# Mutating a minibinder against a PepSY domain-containing protein

The target, a PepSY domain-containing protein from Alphaproteobacteria (possibly just one domain of it): MDVDKAIALVSAAGIELTDRRRNGNDDGWSLSFSNGAALEVGDDGKVSASGKGAEAVASLLGLQAKPAGG

The starting 94-residue minibinder: SLPMMAAAAVANVELQINALENTVKTRAPKGVKKEKERVFNEAAREAEKHVEILKKGGLSSAEIERHGDKGLDILAKAFIEIKAIIDRYRRENQ

Predicted starting complex, target first:
């Protein structure tokens, strides 16, 4: 997923970007949002959400990495 | 299961349609309301075609992902366009 697309989808829901920086490995972006969520957006297109509000952000981005319990 | 995957994709696209609608109707300057509503309505209509396809069922895992991603891509581009409209209005009214 492209970092600008991720920012747009989260911003459309009224969750504001509060910080944007290259990550320590220089292979992606680290984003912080007003609801406490953090996103790692790799240059390879891998996205992971963490922190407070991560579920809301994951839903807005269509992330389907969590398996449903049986 | 493929039905649960399709339902999740529908929920994600519908969530974004609702989010963009709220932004256009409640957070947009009145001076550009009509233009932004037109952009939203067109994007929503196009994204809903993918929602309808997902709701029909019978899709492979790859097809479900493709239609969900396309729906989100349409809505992201619409938000970016709406933001550009707002930003231009602000410059012209300074």
């Amino acid at each position: 997923m492209d970092v600008d697309k991720a920012i747009a989808l989260v911003s459309a829901a009224g969750i504001e970007l509060t910080d944007r920086r290259r990550n320590g490995n220089d292979d992606g972006w680290s984003l912080s949002f007003s609801n406490g969520a953090a996103l790692e957006v790799g240059d390879d297109g891998k996205v992971s959400a963490s922190g407070k509000g991560a579920e809301a952000v994951a839903s807005l981005l269509g992330l389907q990495a969590k398996p449903a319990g049986g | 299961s493929l039905p649960m995957m399709a339902a999740a994709a529908v929920a994600n696209v519908e969530l974004q349609i609702n989010a963009l609608e709220n932004t256009v109707k409640t957070r947009a300057p009145k001076g550009v309301k009509k233009e932004k509503e037109r952009v939203f309505n067109e994007a929503a209509r196009e994204a809903e075609k993918h929602v309808e396809i997902l709701k029909k069922g019978g899709l492979s895992s790859a097809e479900i992902e493709r239609h969900g991603d396309k729906g989100l891509d349409i809505l992201a581009k619409a938000f970016i366009e709406i933001k550009a409209i707002i930003d231009r209005y602000r410059r012209e009214n300074q």

The site is mostly helical, running across target K5, A8, L9, S11, A12 and A13 and a second stretch from S59 to G62. The binder meets it with helices 1 and 3. All structures and binding outcomes here come from predicted complexes, and nothing is measured. Each round mutates the best design so far, called the parent.

## Round 1: F79M

With F79M in place, the target is predicted to be engaged better than by the starting design, and this becomes the parent. On helix 3, methionine covers target A8, S11 and A12 just as phenylalanine does, while binder K77 moves near the like-charged target K5. These contacts don't explain the gain.

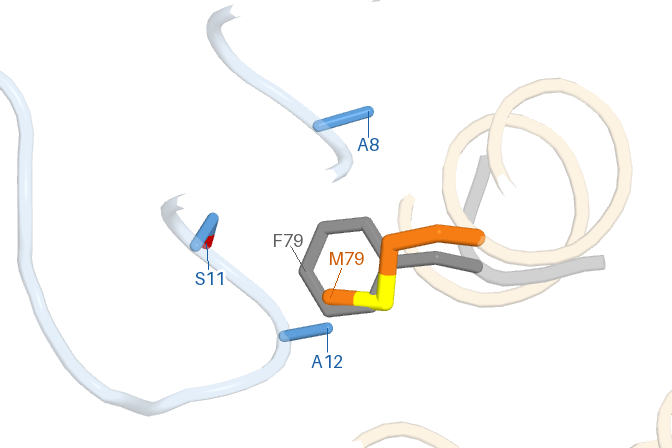
F79M beside target A8, S11 and A12, with the old side chain gray, the new one orange and target residues blue. In every panel, a dashed line is a polar contact in that particular model; the discussion ignores those that don't recur across predictions.

## Round 2: N12L

Swap in N12L and the predicted binding ends up far weaker, with no reliable placement on the target. In the parent, this helix 1 asparagine hydrogen-bonds to the backbone of target S59 and rests against G62. Leucine cannot make that bond, and its shape may suit this stretch of backbone poorly.

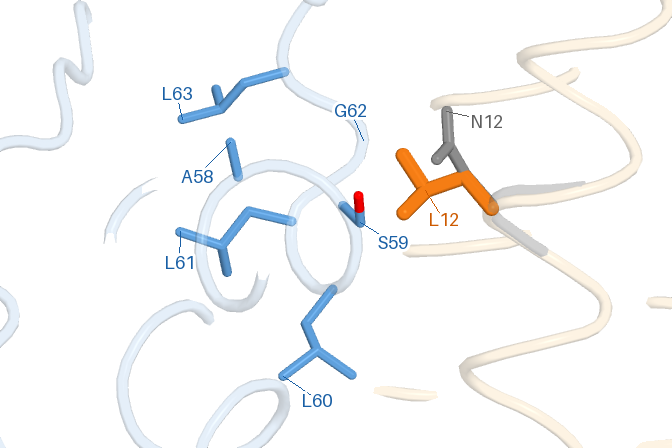
N12L overlaid on the parent's pose, near target S59 to G62.

## Round 3: L72K/A76K

Computed for L72K/A76K: far weaker binding, and no convincing complex. On the parent's helix 3, L72 grazes target L9 and L60 to G62, and A76 sits against target K5 and L9. Two lysines plausibly bring unwelcome charge beside the target's leucines and K5, though neither is tested alone.

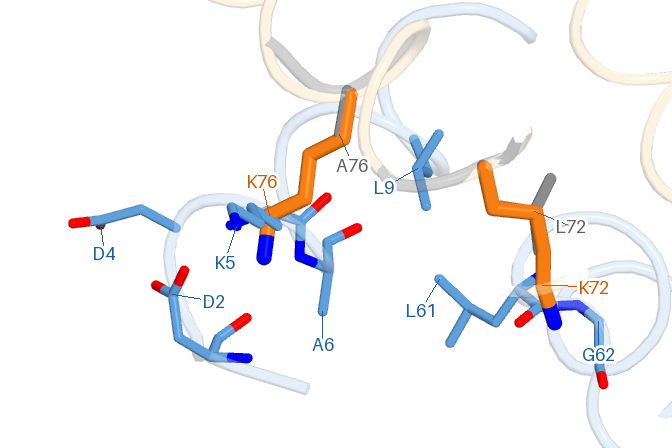
L72K/A76K overlaid on the parent's pose, near target K5, L9 and L61.

## Round 4: M5H/M79L

With M5H/M79L, modelled engagement is worse than the parent's. Binder H5 gains a contact with target A65, and L79 trades target S11 for L9. Helix 1 loses contacts with target G62 and S59, plus binder T23's hydrogen bond to target A12, which may outweigh the additions.

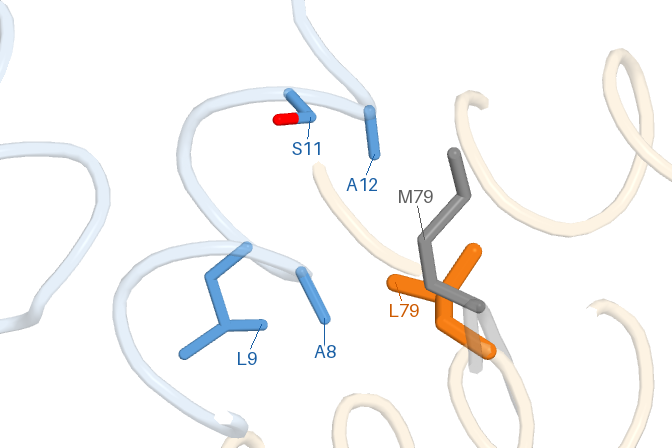
M79L with target A8, L9, S11 and A12.

## Round 5: Q16N/R27H/L72W

Swap in Q16N/R27H/L72W and you get a far weaker predicted binder whose position is uncertain. The parent's Q16 hydrogen-bonds to the backbone of target L9 and L60, while its R27 bonds to target S11's backbone and forms a salt bridge with target E16. Losing arginine or crowding position 72 could be responsible, but the effects aren't separated.

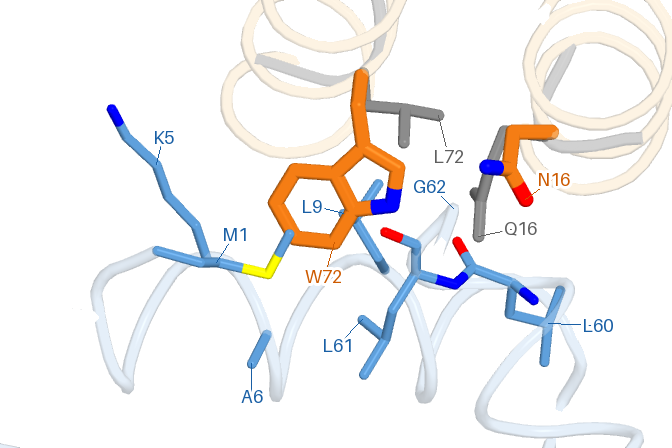
L72W and Q16N overlaid on the parent's pose, near target K5, L9 and L60.

## Round 6: R27H/L72V

Computed for R27H/L72V: far weaker binding, again without a dependable pose. Histidine is shorter than arginine and mostly neutral, so it probably cannot keep the salt bridge to target E16. Valine, a poorer helix former than leucine, may contribute too.

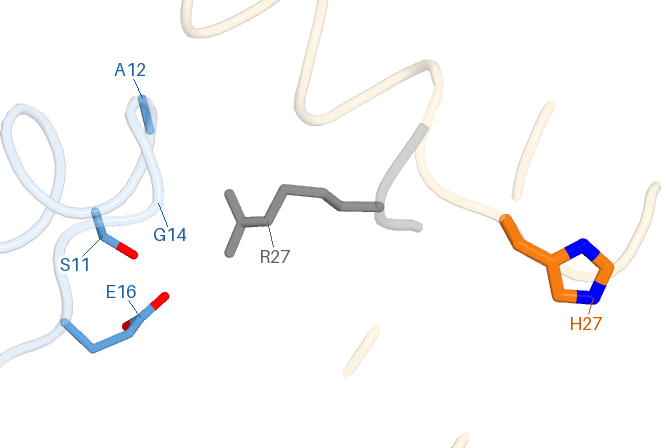
R27H overlaid on the parent's pose, near target S11 and E16.

## Round 7: M79V/I80Y

With M79V/I80Y in place, predicted engagement is worse. Binder V79 keeps target A8 and A12 but loses S11. Binder I80 lies against target K5 and A8, whereas tyrosine touches D4 and A8 and hydrogen-bonds to D4's backbone. Even a new salt bridge from binder K83 to target E16 doesn't rescue the pair.

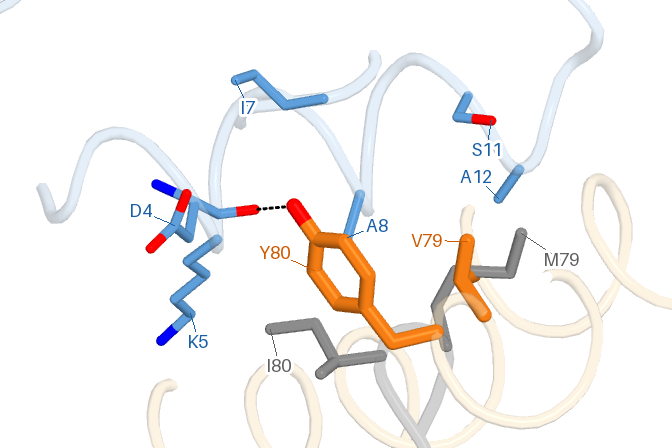
M79V/I80Y with target D4, K5, A8, S11 and A12.

## Round 8: R27Y

Swap in R27Y alone and the binder is expected to be far weaker. Tyrosine finds no lasting contact, giving up the bond to target S11's backbone and the salt bridge to target E16. This suggests that the current parent relies on arginine's reach and charge.

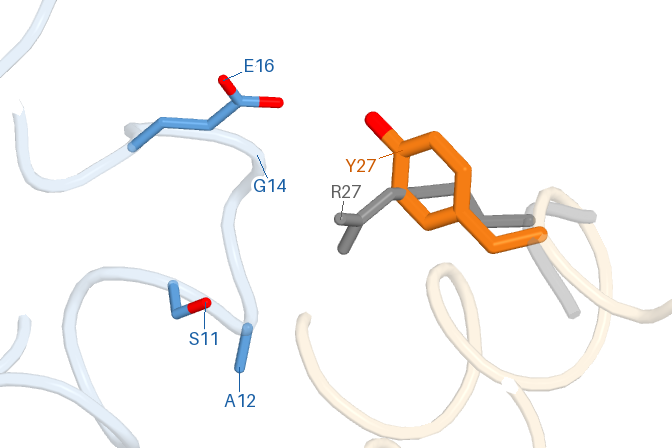
R27Y with target S11, A12, G14 and E16.

## Round 9: A76M/I80S

Computed for A76M/I80S: far weaker binding, with no trustworthy placement. Methionine may be too large for alanine's spot against target K5 and L9, while serine removes much of the nonpolar surface facing target A8. Either could be the problem.

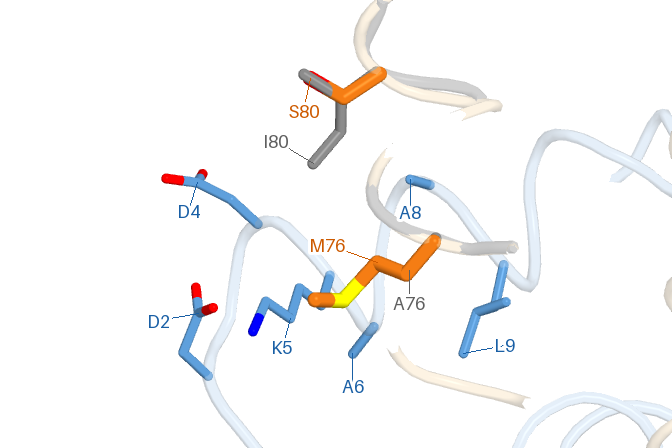
A76M/I80S overlaid on the parent's pose, near target K5, A8 and L9.

## Round 10: M79I/I80V

With M79I/I80V, the model has the target engaged worse than by the parent. Binder I79 exchanges target S11 for L9, and the shorter V80 only skims target A8. Binder N12 and Q16 also lose their bonds to the backbone of target S59 and L60, so helix 3 changes appear to affect helix 1.

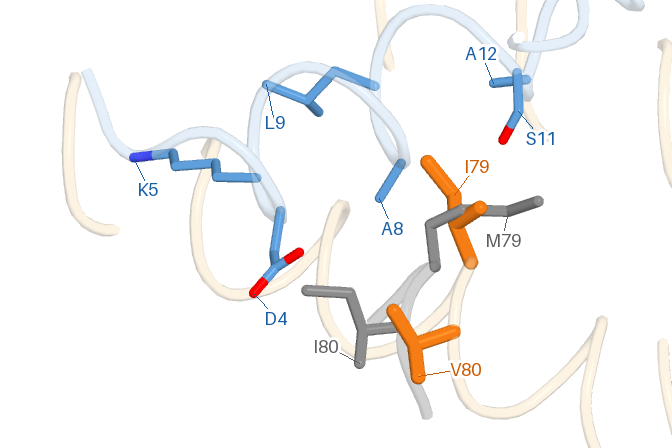
M79I/I80V with target K5, A8, L9, S11 and A12.

## Round 11: R27Q/D73Q

Swap in R27Q/D73Q and predicted binding falls sharply, leaving the pose unresolved. In the parent, R27 pairs with target E16 and D73 with target K5. Neutral glutamines can form neither salt bridge, a likely reason for the drop.

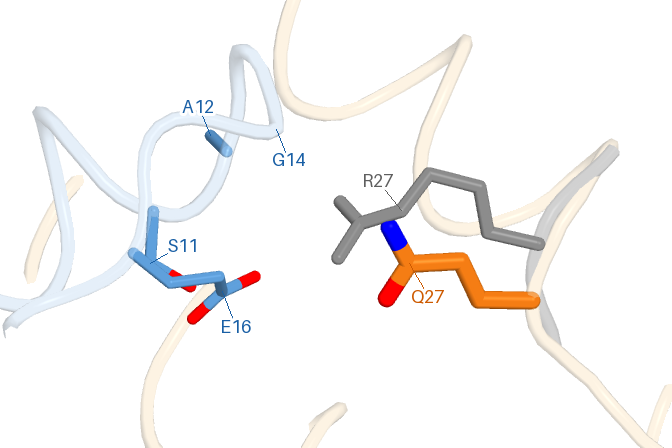
R27Q overlaid on the parent's pose, near target S11 and E16.

## Round 12: N12T/Q16N

Computed for N12T/Q16N: tighter binding, so both join F79M in the parent. Binder T12 gives up the hydrogen bond to target S59 and only brushes S59 to G62. Binder N16 keeps the bond to target L60's backbone but loses the one to L9. Binder K77 also leaves the vicinity of target K5, but the contacts offer no clear explanation for the gain.

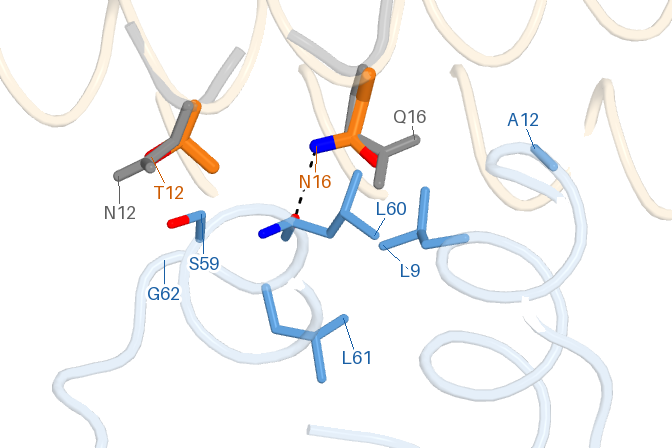
N12T/Q16N with target L9 and S59 to G62.

## Round 13: T12P/T23F

With T12P/T23F in place, predicted engagement improves, and both are carried forward. Binder P12 settles against target G62. F23 replaces a hydrogen bond to target A12's backbone with packing against that alanine, whose small nonpolar side chain may suit a ring. Binder N16 gains target L9, and binder K77 touches target K5 despite their like charges. Neither mutation can take sole credit.

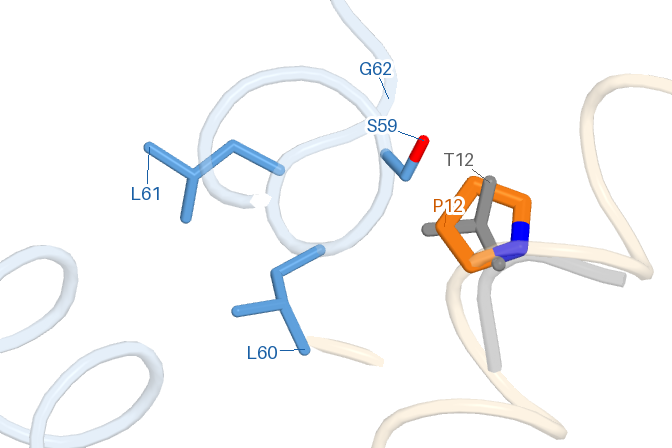
T12P with target S59, L60, L61 and G62.

## Round 14: L15D/I80Y

Swap in L15D/I80Y and the modelled binder ends up far weaker. On helix 1, L15 lies against target S59 and L60, which aspartate hardly reaches. Binder Y80 hydrogen-bonds to the backbone of target D4 and K5, but that may not repay replacing a nonpolar contact with a charge.

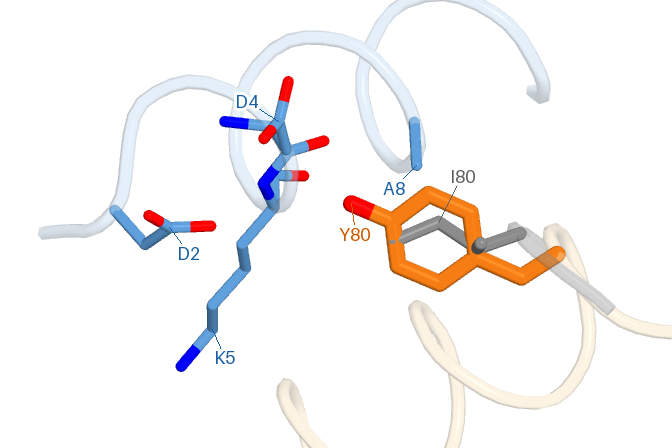
I80Y with target D2, D4, K5 and A8.

## Round 15: L72T/K83L

Computed for L72T/K83L: weaker binding. Binder L72 now rests on target L9, whereas threonine only grazes L9 and M1. Binder L83 loses lysine's faint touch on target S11, and M79 loses S11 too, although I80 gains target D4. Thinner packing along helix 3 is a plausible cause.

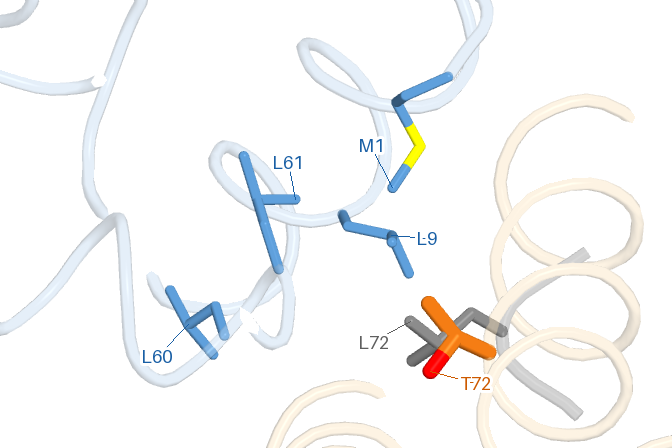
L72T with target M1, L9, L60 and L61.

## Round 16: L75F/M79I

With L75F/M79I, the target is predicted to be engaged far worse. Binder F75 touches target L9 as lightly as leucine does, and I79 again trades target S11 for L9. Binder N16 and L72 lose their packing on target L9, and D73 its packing on target K5, suggesting a disturbed fit.

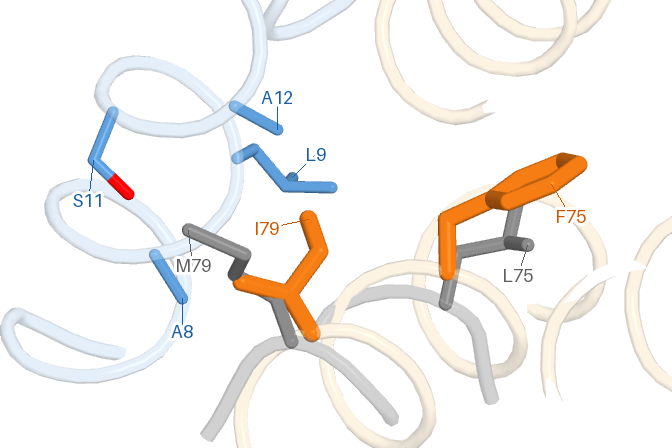
L75F/M79I with target A8, L9, S11 and A12.

## Round 17: P12H/M79L

Swap in P12H/M79L and expected binding is far weaker. Binder H12 reaches target S59 as well as G62, but L79 drops target S11. Binder N16 and L72 both lose packing on target L9, which may matter more than helix 1's new contacts with target L60 and A12.

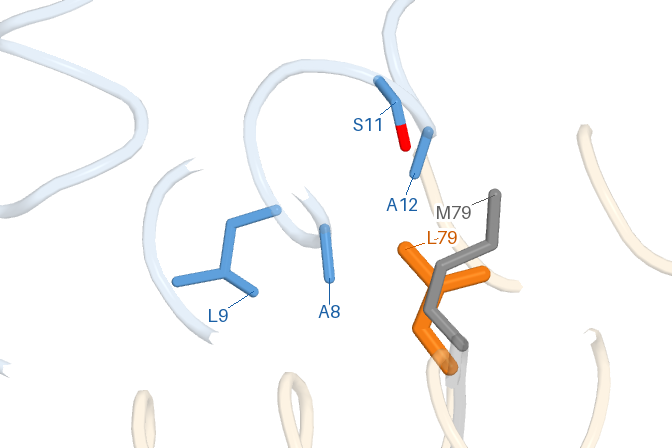
M79L with target A8, L9, S11 and A12.

## Round 18: P12T/K36A/M79F

Computed for P12T/K36A/M79F: tighter binding, making this the parent. Binder T12 keeps target G62, F79 keeps target A8, S11 and A12, and position 36 on helix 2 stays out of the interface. Binder D69 gains a backbone hydrogen bond with target K5 and binder K77 moves away from that lysine, while N16 loses target L9. Better surroundings for target K5 may help, but no mutation is isolated.

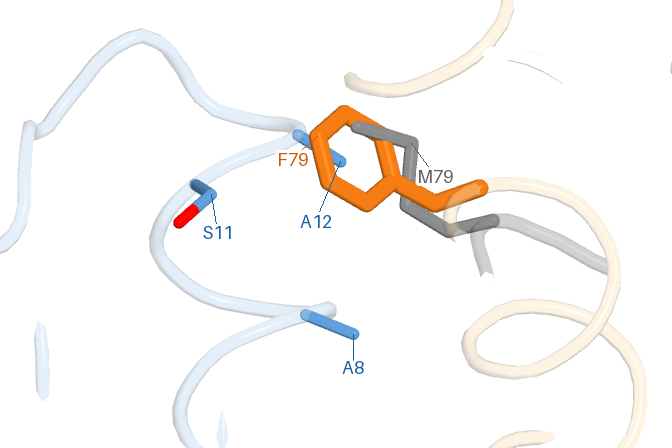
M79F with target A8, S11 and A12.

## Round 19: L15M/R27M

With L15M/R27M in place, predicted engagement is about the same, and the parent stays. Binder M15 preserves the packing on target S59 and L60. Binder R27 by now only skims target G14, with no salt bridge, which may be why a methionine making no steady contact is tolerated.

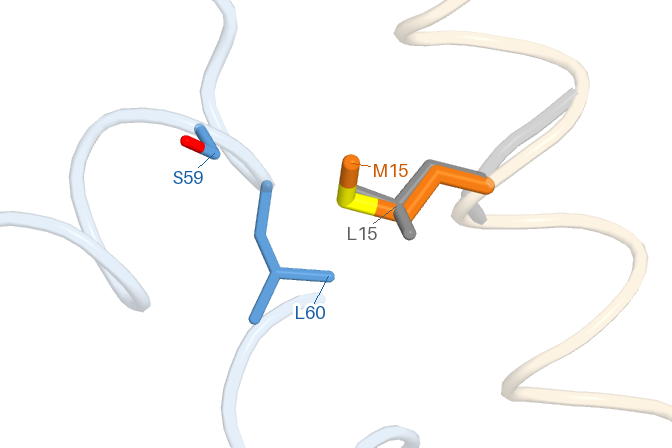
L15M with target S59 and L60.

## The final design and what the target wants

The best design, from round 18: SLPMMAAAAVATVELNINALENFVKTRAPKGVKKEAERVFNEAAREAEKHVEILKKGGLSSAEIERHGDKGLDILAKAFIEIKAIIDRYRRENQ

It differs from the start by N12T/Q16N/T23F/K36A and is predicted to bind far better, with a confidently modelled interface.

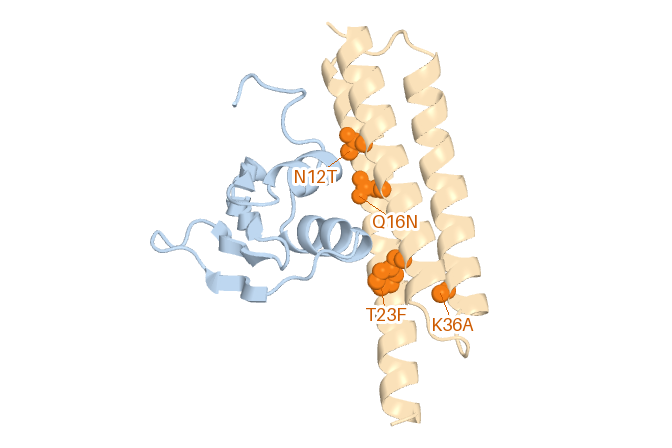
The final complex, with the target pale blue, the binder pale orange and side chains that differ from the start as orange spheres.

The predictions favor a largely nonpolar face over the target's alanines and leucines. On binder helix 1, that means leucine or perhaps methionine at 15 against target S59 and L60, A19 against target A13, and F23 against target A12. A compact binder T12 meets target G62, and the amide of binder N16 hydrogen-bonds to target L60's backbone.

On helix 3, they favor L72 on target L9, a small A76 against target K5 and L9, and I80 on target A8, with D69 making a backbone hydrogen bond to target K5. Position 79 does best with phenylalanine or methionine, which span target A8, S11 and A12. Every variant with leucine, isoleucine or valine there loses S11 and fares worse, though each carries another mutation.

The predictions disfavor leucine at binder position 12, and replacing R27 while it holds a salt bridge. On evidence from combined mutations only, they also disfavor charges at binder positions 15, 72 and 76, bulk at 76, and tyrosine or smaller side chains at 80.